# Substitutions in a nanobody against a Bacillales group-specific protein

The target is a group-specific protein from Bacillales.

Target sequence: MFDPTVFDNLKIGFENYLYDLDNLDGEINIINRRDVLEMATMSREFSLSFQLTEEKEVTAELILKTDLNQLAMEILEQKGSNPSCQLILYFYLEMDDVELQCPLIEKEIKKIWEHSIEFNQRLSYLYKNQTSAIHNRVELIFNRLVSEEQMNDIPELVDHILLTLQKLEKISK

Starting nanobody, numbered sequentially rather than by an antibody scheme: QLQLVESGGGLVQAGGSMRLSCAASRNFDGLSFGWHRQAPGKQRELVAKIFIFYSRYADSVKGRFTISRDNTKNTVYLQMNSLKVEDTAVYYCAAFEPLGGYDYWGQGTQVTVSS

Structure prediction before any mutation:
Amino acid sequence: MFDPTVFDNLKIGFENYLYDLDNLDGEINIINRRDVLEMATMSREFSLSFQLTEEKEVTAELILKTDLNQLAMEILEQKGSNPSCQLILYFYLEMDDVELQCPLIEKEIKKIWEHSIEFNQRLSYLYKNQTSAIHNRVELIFNRLVSEEQMNDIPELVDHILLTLQKLEKISK
Amino acid sequence: QLQLVESGGGLVQAGGSMRLSCAASRNFDGLSFGWHRQAPGKQRELVAKIFIFYSRYADSVKGRFTISRDNTKNTVYLQMNSLKVEDTAVYYCAAFEPLGGYDYWGQGTQVTVSS
């Protein structure tokens, strides 16, 4: 069983900041947490899901992942290596007009995140359920890995997540 | 793609005030901005940084300088009060995409504080 220190430090950094926003500032509500170790691939994933306190149509999920290669760099203490984690953001919302809302979402995401991410929208619906809305998972995959050197960037990152939630809340209505 | 143009620099007596402006060539709602300075013979240092919802300052300017942004004018400001001779430097506006995206830098504006 390996327990990567870089992953745990980043996890704790994100947890502390997001829980402070929930507990002290009341700006968000954390609604789910996952901390998973996949033994078959020796990989680990942590996530927090949260919403704005005032508008709850959109859910953000922040996901931190590491794998065997990154863990090996840390365990072997390789000189010149920089053990890092993958960062992924998902935003979940329901939609009723794909042709109007998806282009607006793309426009806002690209304005906020610029060249930092690869962007996708994953749409789903229940077949033959006429009361079912179309579910959109907006996917932001960061182009660069996150190391402990980015601990001071956590507040700025969360700032952009909050702005994204605010913009998506307007589009979801 | 993004151009940053500083203005407002010049000569000021110690104890005086000055406001720097940084005009961006396009909308910057998702960018964070910083003012950095470089005195002769010294390394460039962060002076102030403004994020979407909050700001940070170097200890040497805290309480004297204020960074602000006006998204409707695509402009960032640095209000400098109680200026000291050691504040003399070239001041650079910078913009940053989140988490290791692109960085953008202006040409710089000279601020000279005379005793």

All structures and binding effects described here are computed predictions, not experimental measurements.

## CDR3 and the contacts around target Glu156

Step 1 makes three substitutions in the starting nanobody's CDR3: Glu97→Thr, Leu99→Val and Tyr102→Pro. Glu97 hydrogen-bonds to target His115 and lies near the like-charged Glu114. Leu99 rests against target Phe142, Val146 and Gln150, and Tyr102 against His115. The variant is predicted to bind far more weakly, so the starting design remains the reference, the best design so far and the basis for the next step. No reliable complex emerges, and the loss cannot be assigned to any one change.

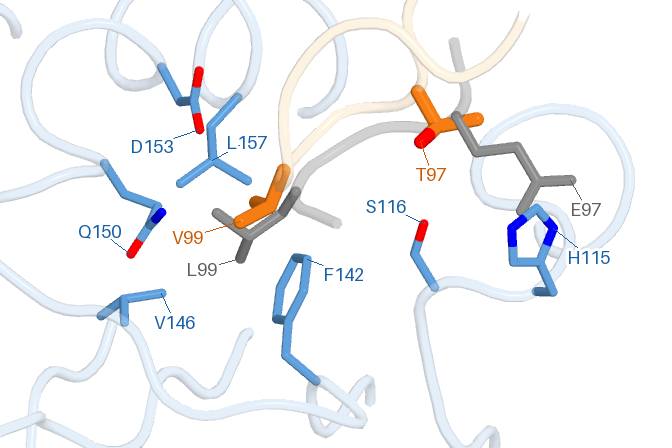
Leu99→Val and Glu97→Thr are shown near target His115, Phe142, Val146 and Gln150, with old side chains gray, new ones orange and target residues blue. Throughout, dashed lines are the polar contacts of just the one model drawn; the text counts only contacts that most of the models share.

Step 2, Ser32→Lys, replaces a CDR1 residue that hydrogen-bonds to target Glu156. The change is computed to be strongly unfavorable, and the binder's position becomes uncertain. Although lysine could in principle pair with glutamate, the site may have room for only a short side chain.

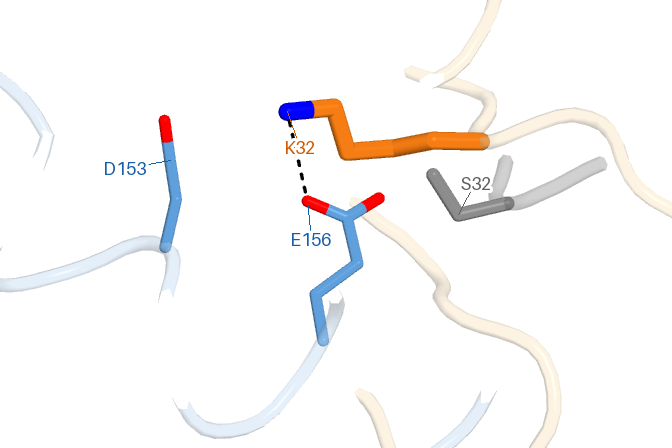
Ser32→Lys is shown with target Asp153 and Glu156.

Step 3 introduces Phe53→Leu in CDR2, where phenylalanine lies against target Asp159 and hydrogen-bonds to it through the backbone. This variant is predicted to bind more weakly and cannot be placed with confidence. Leucine offers the same backbone groups, which suggests that the ring itself contributes.

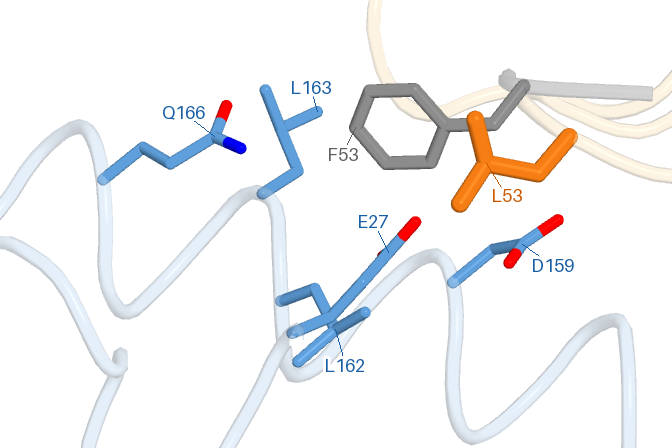
Phe53→Leu is shown beside target Asp159, Leu162, Leu163 and Gln166.

Step 4 combines Pro98→His, Leu99→Phe and Tyr102→Ser. Pro98 contacts target Trp113 and His160 and makes a backbone hydrogen bond to Ser116, while Leu99 meets the patch around target Phe142 and Tyr102 meets His115. Together the substitutions are computed to be highly unfavorable. The larger residues at 98 and 99 may crowd the interface, but there is no dependable structure to confirm this.

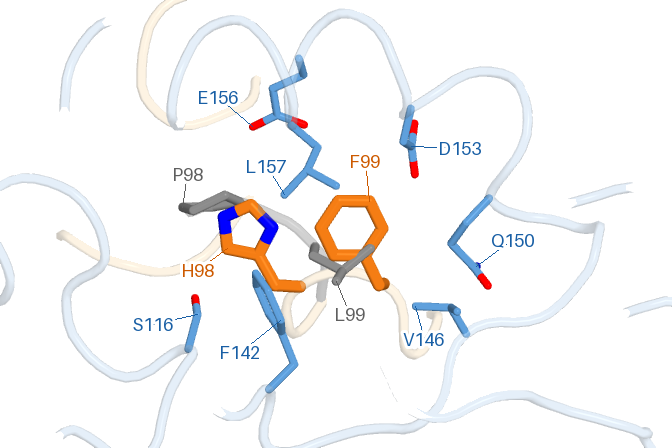
Leu99→Phe and Pro98→His appear with target Ser116, Phe142, Val146 and Leu157.

In step 5, Phe51→Leu alters a CDR2 residue that leans on target Glu156. The nanobody is predicted to bind much more weakly, and the starting design is still the reference. The bound arrangement is unresolved; possibly leucine cannot replace the broad, flat face of the ring.

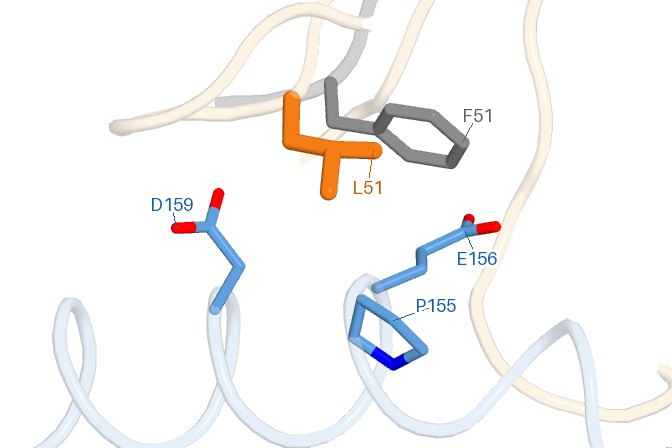
Phe51→Leu is shown with target Pro155, Glu156 and Asp159.

## CDR2 and CDR3 at target Asp159 and Glu114

Step 6 brings together Tyr54→Arg, Glu97→Phe and Gly100→Asp. Tyr54 contacts target Pro155 and Asp159 and hydrogen-bonds to the backbone of Glu156. Glu97 lies against target Glu114 and His115, and Gly100 only grazes target Arg144. The variant is predicted to bind more tightly and becomes the reference, carrying all three substitutions forward.

Arg54 forms salt bridges with target Glu27 and Asp159, a hydrogen bond to Tyr17 and a backbone hydrogen bond to Asp159. Phe97 keeps contact with Glu114 and His115, giving up the hydrogen bonds but removing the pairing of negative charges. Asp100 stays peripheral. Elsewhere, binder Phe51 gains contact with Pro155 and Asp159, while binder Lys49 loses its salt bridge to Glu156 and Pro98 its bond to Ser116. Better charge matching at 54 and 97 is a plausible cause, although no substitution is tested alone.

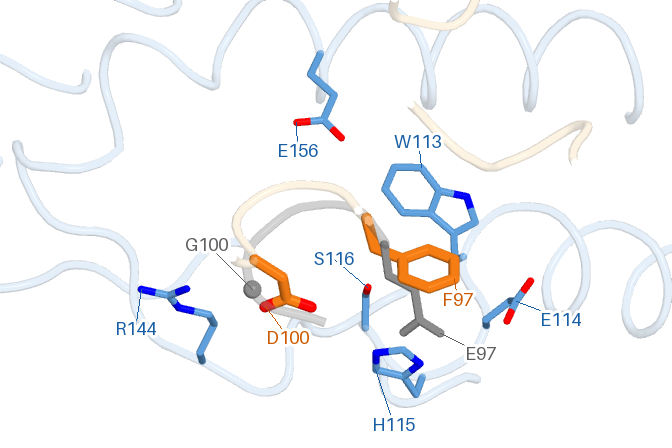
Glu97→Phe and Gly100→Asp are shown near target Glu114, His115, Ser116 and Arg144.

Step 7 applies Ile52→Gly, Arg56→Gln and Pro98→Glu. Ile52 touches target Asp159, His160 and Leu163, with a backbone hydrogen bond to Asp159. Arg56 skims target Asn152 and Pro155, and Pro98 now sits among target Trp113, Glu156, Leu157 and His160. The set is computed to be strongly unfavorable and is dropped. With no trustworthy placement, lost nonpolar contact at 52 and a new negative charge near Glu156 are only possible explanations.

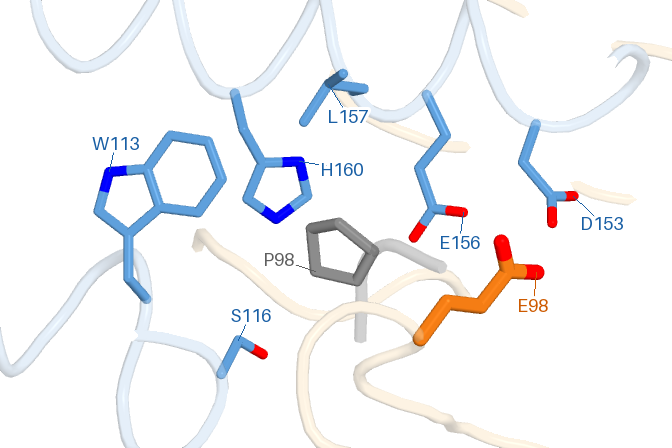
Pro98→Glu is shown with target Trp113, Glu156, Leu157 and His160, with the variant laid onto the earlier design's pose.

## CDR1 and CDR2 along the target helix from Pro155 to Gln166

Step 8 consists of Gly30→Ala, Phe51→Trp and Phe53→Leu. The Gly30 backbone hydrogen-bonds to target His160, and Phe51 covers target Pro155, Glu156 and Asp159. In this reference, Phe53 reaches from Asp159 to target Leu162, Leu163 and Gln166. The variant is predicted to bind far more weakly, with no well-defined complex. Phe53→Leu is already unfavorable alone in step 3, so the effects of the other two changes remain unknown.

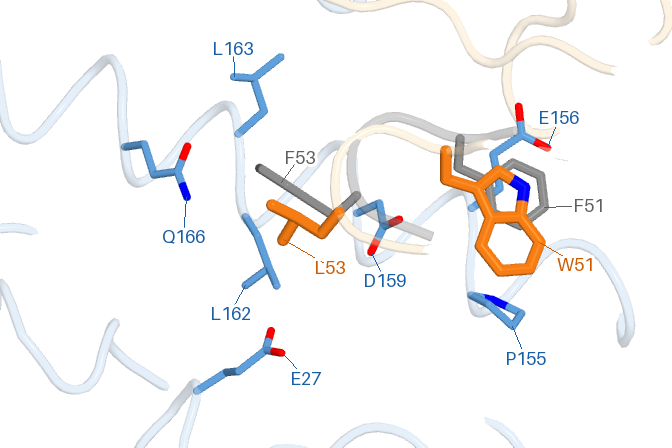
Phe53→Leu and Phe51→Trp appear beside target Pro155, Glu156, Asp159 and Leu163.

Step 9, Asp29→Trp, replaces a CDR1 residue that forms a salt bridge with target Lys111. The substitution is computed to be unfavorable. Tryptophan lies against Lys111, binder Phe97 loses contact with His115, and binder Asp100 gains a backbone hydrogen bond to Arg144. The new contacts apparently do not make up for the lost charge pair.

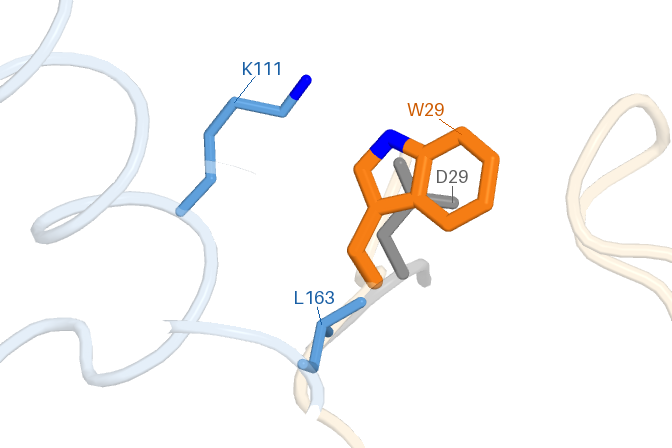
Asp29→Trp is shown with target Lys111 and Leu163.

Step 10 tests Phe53→Ile at the ring that meets target Asp159, Leu162, Leu163 and Gln166. Much weaker binding is predicted, and the nanobody has no clear position on the target. Isoleucine preserves hydrophobicity, so its shorter, branched shape is the likelier problem.

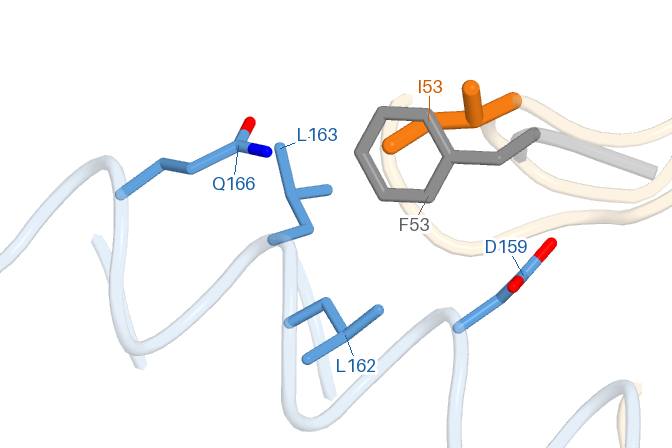
Phe53→Ile is shown with target Asp159, Leu162, Leu163 and Gln166.

Step 11 adds a hydroxyl to the same ring through Phe53→Tyr. This variant is predicted to bind more weakly, leaving the step 6 design as the reference. Tyrosine keeps the contacts with Asp159, Leu162 and Leu163 and hydrogen-bonds to Gln166, so the contacts do not readily explain the loss. Removing water from the hydroxyl may cost more than the new bond returns.

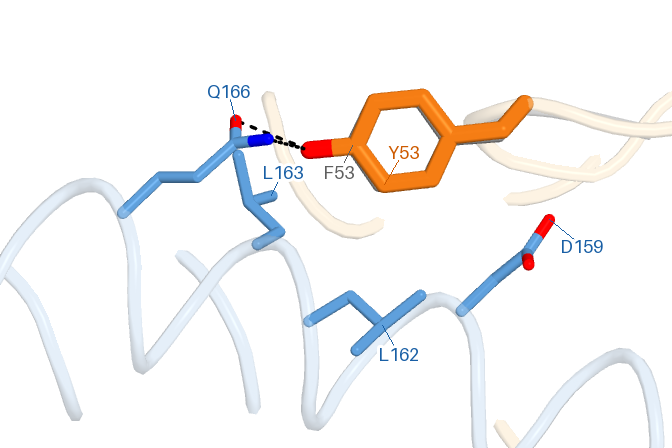
Phe53→Tyr is shown against target Asp159, Leu162, Leu163 and Gln166.

## The target surface from Asp153 to Leu163

In step 12, Phe96→Arg changes a CDR3 residue whose ring rests on target Glu156. The substitution is computed to be favorable and joins the reference. Arg96 forms salt bridges with target Asp153 and Glu156, and binder Arg54 adds contact with Asp159. A positive side chain probably complements these neighboring carboxylates better than a neutral ring does.

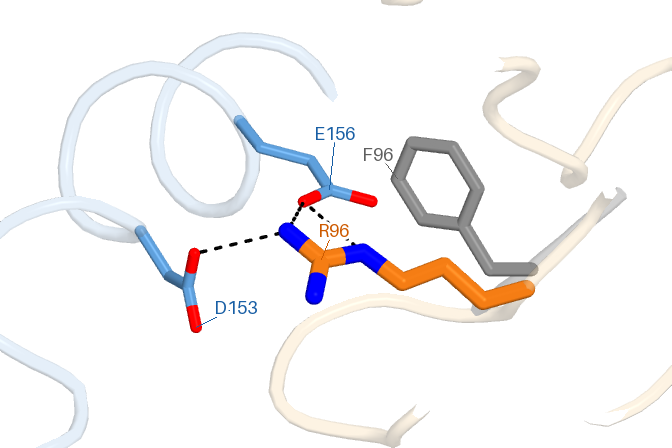
Phe96→Arg is shown with target Asp153 and Glu156.

Step 13 makes Phe53→Leu in the new reference, where the ring still spans target Asp159, Leu162, Leu163 and Gln166. The result is predicted to bind far more weakly. Leucine retains the backbone hydrogen bond and touches Asp159 and Leu162 but no longer reaches Leu163 or Gln166; binder Arg54 also loses its bond to Tyr17. This supports the inference that position 53 needs the reach of an aromatic ring.

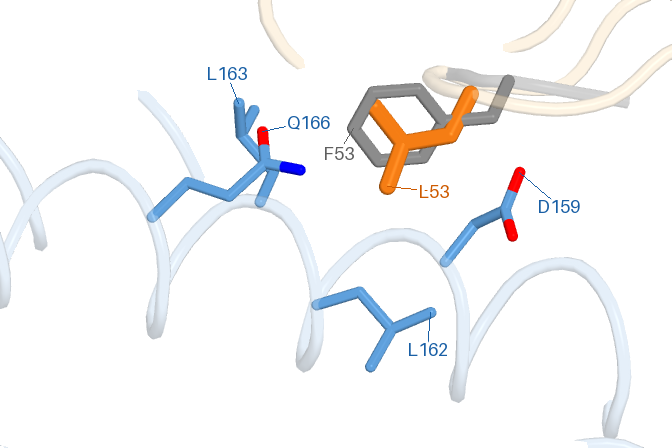
Phe53→Leu appears with target Asp159, Leu162, Leu163 and Gln166.

Step 14, Pro98→Val, alters the residue lying against target Trp113, Leu157 and His160. Predicted binding is essentially unchanged, and the reference keeps proline. Valine holds those contacts and adds Glu156, while binder Phe53 loses touch with Gln166. A small nonpolar side chain seems sufficient here, even without the proline ring.

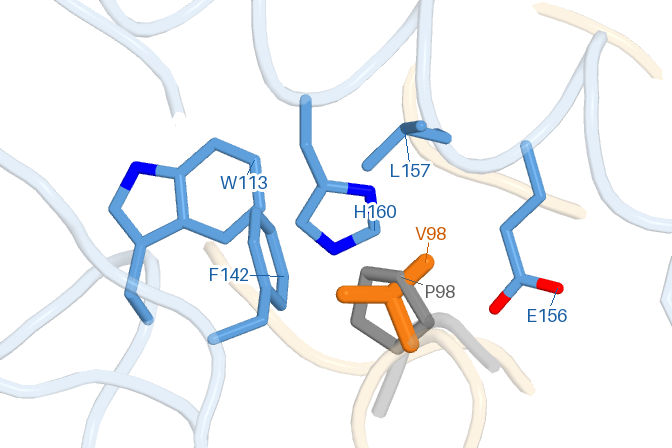
Pro98→Val is shown among target Trp113, Glu156, Leu157 and His160.

Step 15 introduces Ile52→Lys, where isoleucine meets target Asp159, His160 and Leu163. The change is computed to be highly unfavorable. Lysine loses these contacts and only brushes Gln166. The wider interface shifts too: binder Arg26 loses its salt bridge to Glu114, Phe51 moves from Pro155 and Glu156 toward His160, and binder Asp29 approaches the like-charged target Glu108. Despite the nearby Asp159, this site appears to suit a compact nonpolar residue.

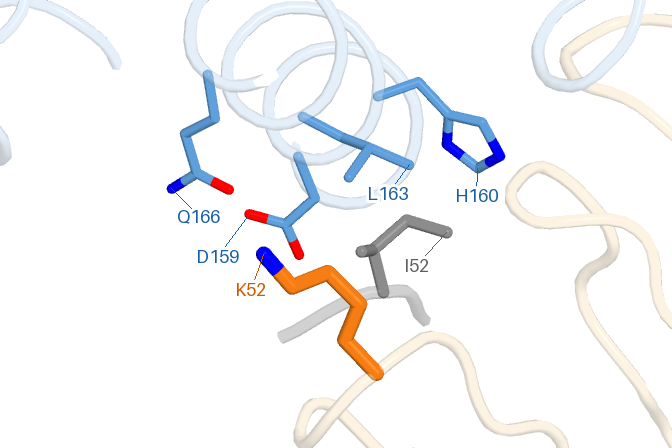
Ile52→Lys is shown with target Asp159, His160, Leu163 and Gln166.

Step 16 combines Leu31→Asp, Ser32→Leu and Phe51→Tyr. Leu31 makes marginal contact with target His160, Ser32 hydrogen-bonds to Glu156, and Phe51 lies over Pro155, Glu156 and Asp159. The variant is predicted to bind much more weakly and is not kept. Its bound geometry is uncertain. Leucine cannot make the serine's hydrogen bond and, like lysine in step 2, may be too large, but either accompanying change could also be responsible.

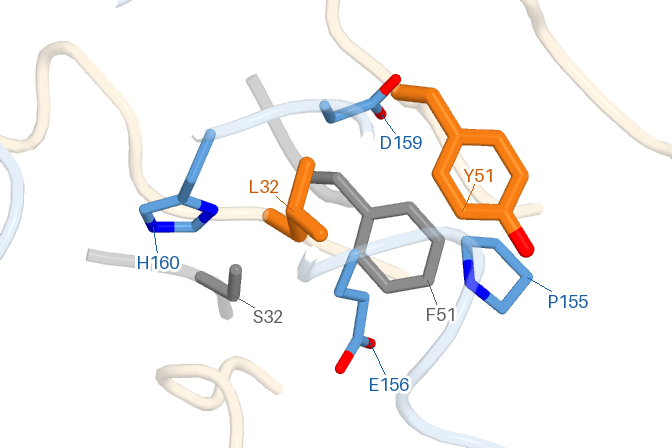
Phe51→Tyr and Ser32→Leu appear near target Pro155, Glu156, Asp159 and His160.

## Contacts near target Ser116 and His160

Step 17, Asp100→Leu, replaces a residue at the fringe of target Ser116 and Arg144. The substitution is computed to be roughly neutral, so aspartate stays. Leucine makes only glancing contact with Ser116. In the binder, Pro98 regains its bond to Ser116 but leaves Leu157, and Leu99 picks up Val146. The side chain at 100 probably contributes little.

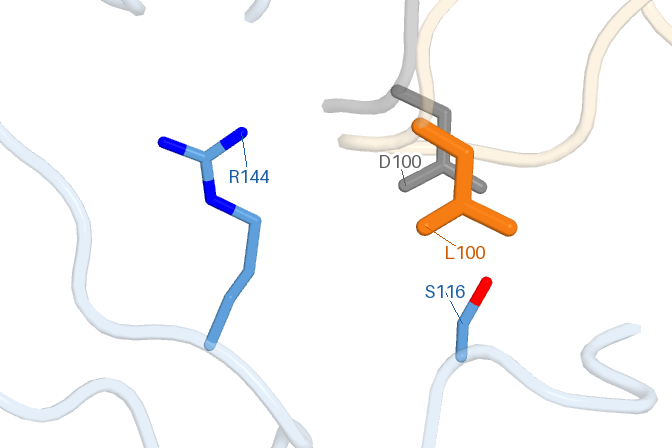
Asp100→Leu is shown with target Ser116 and Arg144.

Step 18 makes Ile52→Pro, at the residue that contacts target Asp159, His160 and Leu163 and hydrogen-bonds to Asp159 through its backbone. The variant is predicted to bind more tightly and becomes the reference. Proline, which has no backbone NH, loses the hydrogen bond but keeps the side-chain contacts. Binder Phe97 gains target Ile112, while Asp29 loses its salt bridge to Lys111 and Pro98 its contact with Leu157. The contacts alone do not explain the gain; proline may stiffen CDR2 in a shape that fits the helix.

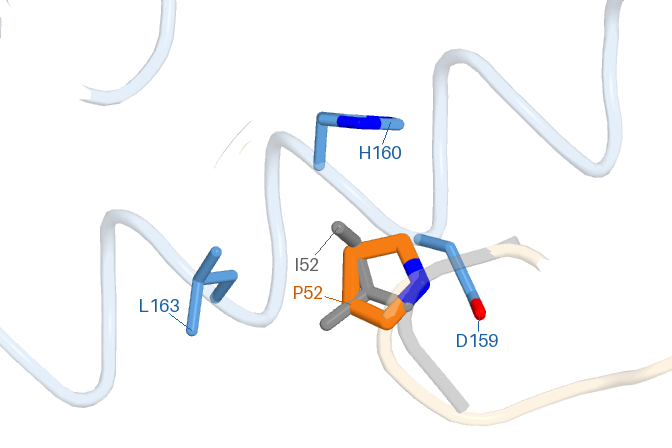
Ile52→Pro is shown with target Asp159, His160 and Leu163.

## The whole interface

The best design overall is that of step 18, which carries Ile52→Pro, Tyr54→Arg, Phe96→Arg, Glu97→Phe and Gly100→Asp. It is predicted to bind far more tightly than the starting nanobody, and its interface is modelled with confidence.

Final nanobody sequence: QLQLVESGGGLVQAGGSMRLSCAASRNFDGLSFGWHRQAPGKQRELVAKIFPFRSRYADSVKGRFTISRDNTKNTVYLQMNSLKVEDTAVYYCAARFPLDGYDYWGQGTQVTVSS

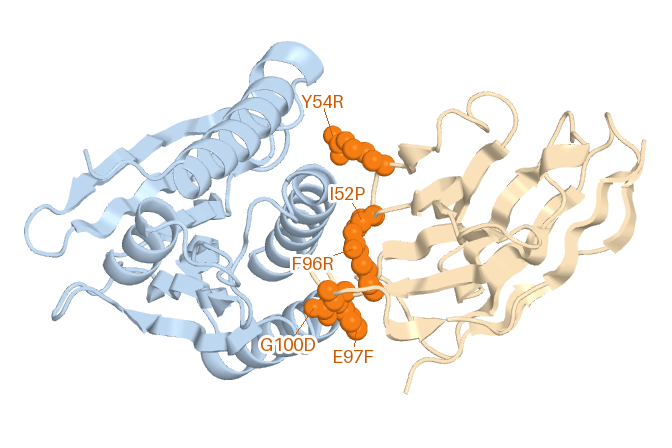
The final complex is shown with the target pale blue, the binder pale orange and the side chains that differ from the start as orange spheres.

The predictions favor a binder that pairs with the target's acidic residues while covering the helix from Pro155 to Gln166. Arginine suits binder position 96, facing target Asp153 and Glu156. Arg54, facing target Glu27 and Asp159, and the uncharged Phe97, beside target Glu114, also appear suitable, although their support comes from a combined step.

Along the helix, the models favor phenylalanine at binder positions 51 and 53, a compact nonpolar residue at 52, preferably proline, and a small hydrogen-bonding serine at 32. Position 98 accepts proline or valine, and position 100 accepts aspartate or leucine. Binder Asp29, which pairs with target Lys167 in the final complex, is preferred to tryptophan. Binder Arg26, Gly30 and Leu99 contact target Glu114, His160 and Phe142 respectively, but none is tested alone.

The predictions argue against leucine at 51, against leucine, isoleucine or tyrosine at 53, and against lysine at 32 or 52. On this acidic surface, positive charge is expected to help only where the side chain has room to reach a carboxylate without displacing close contacts.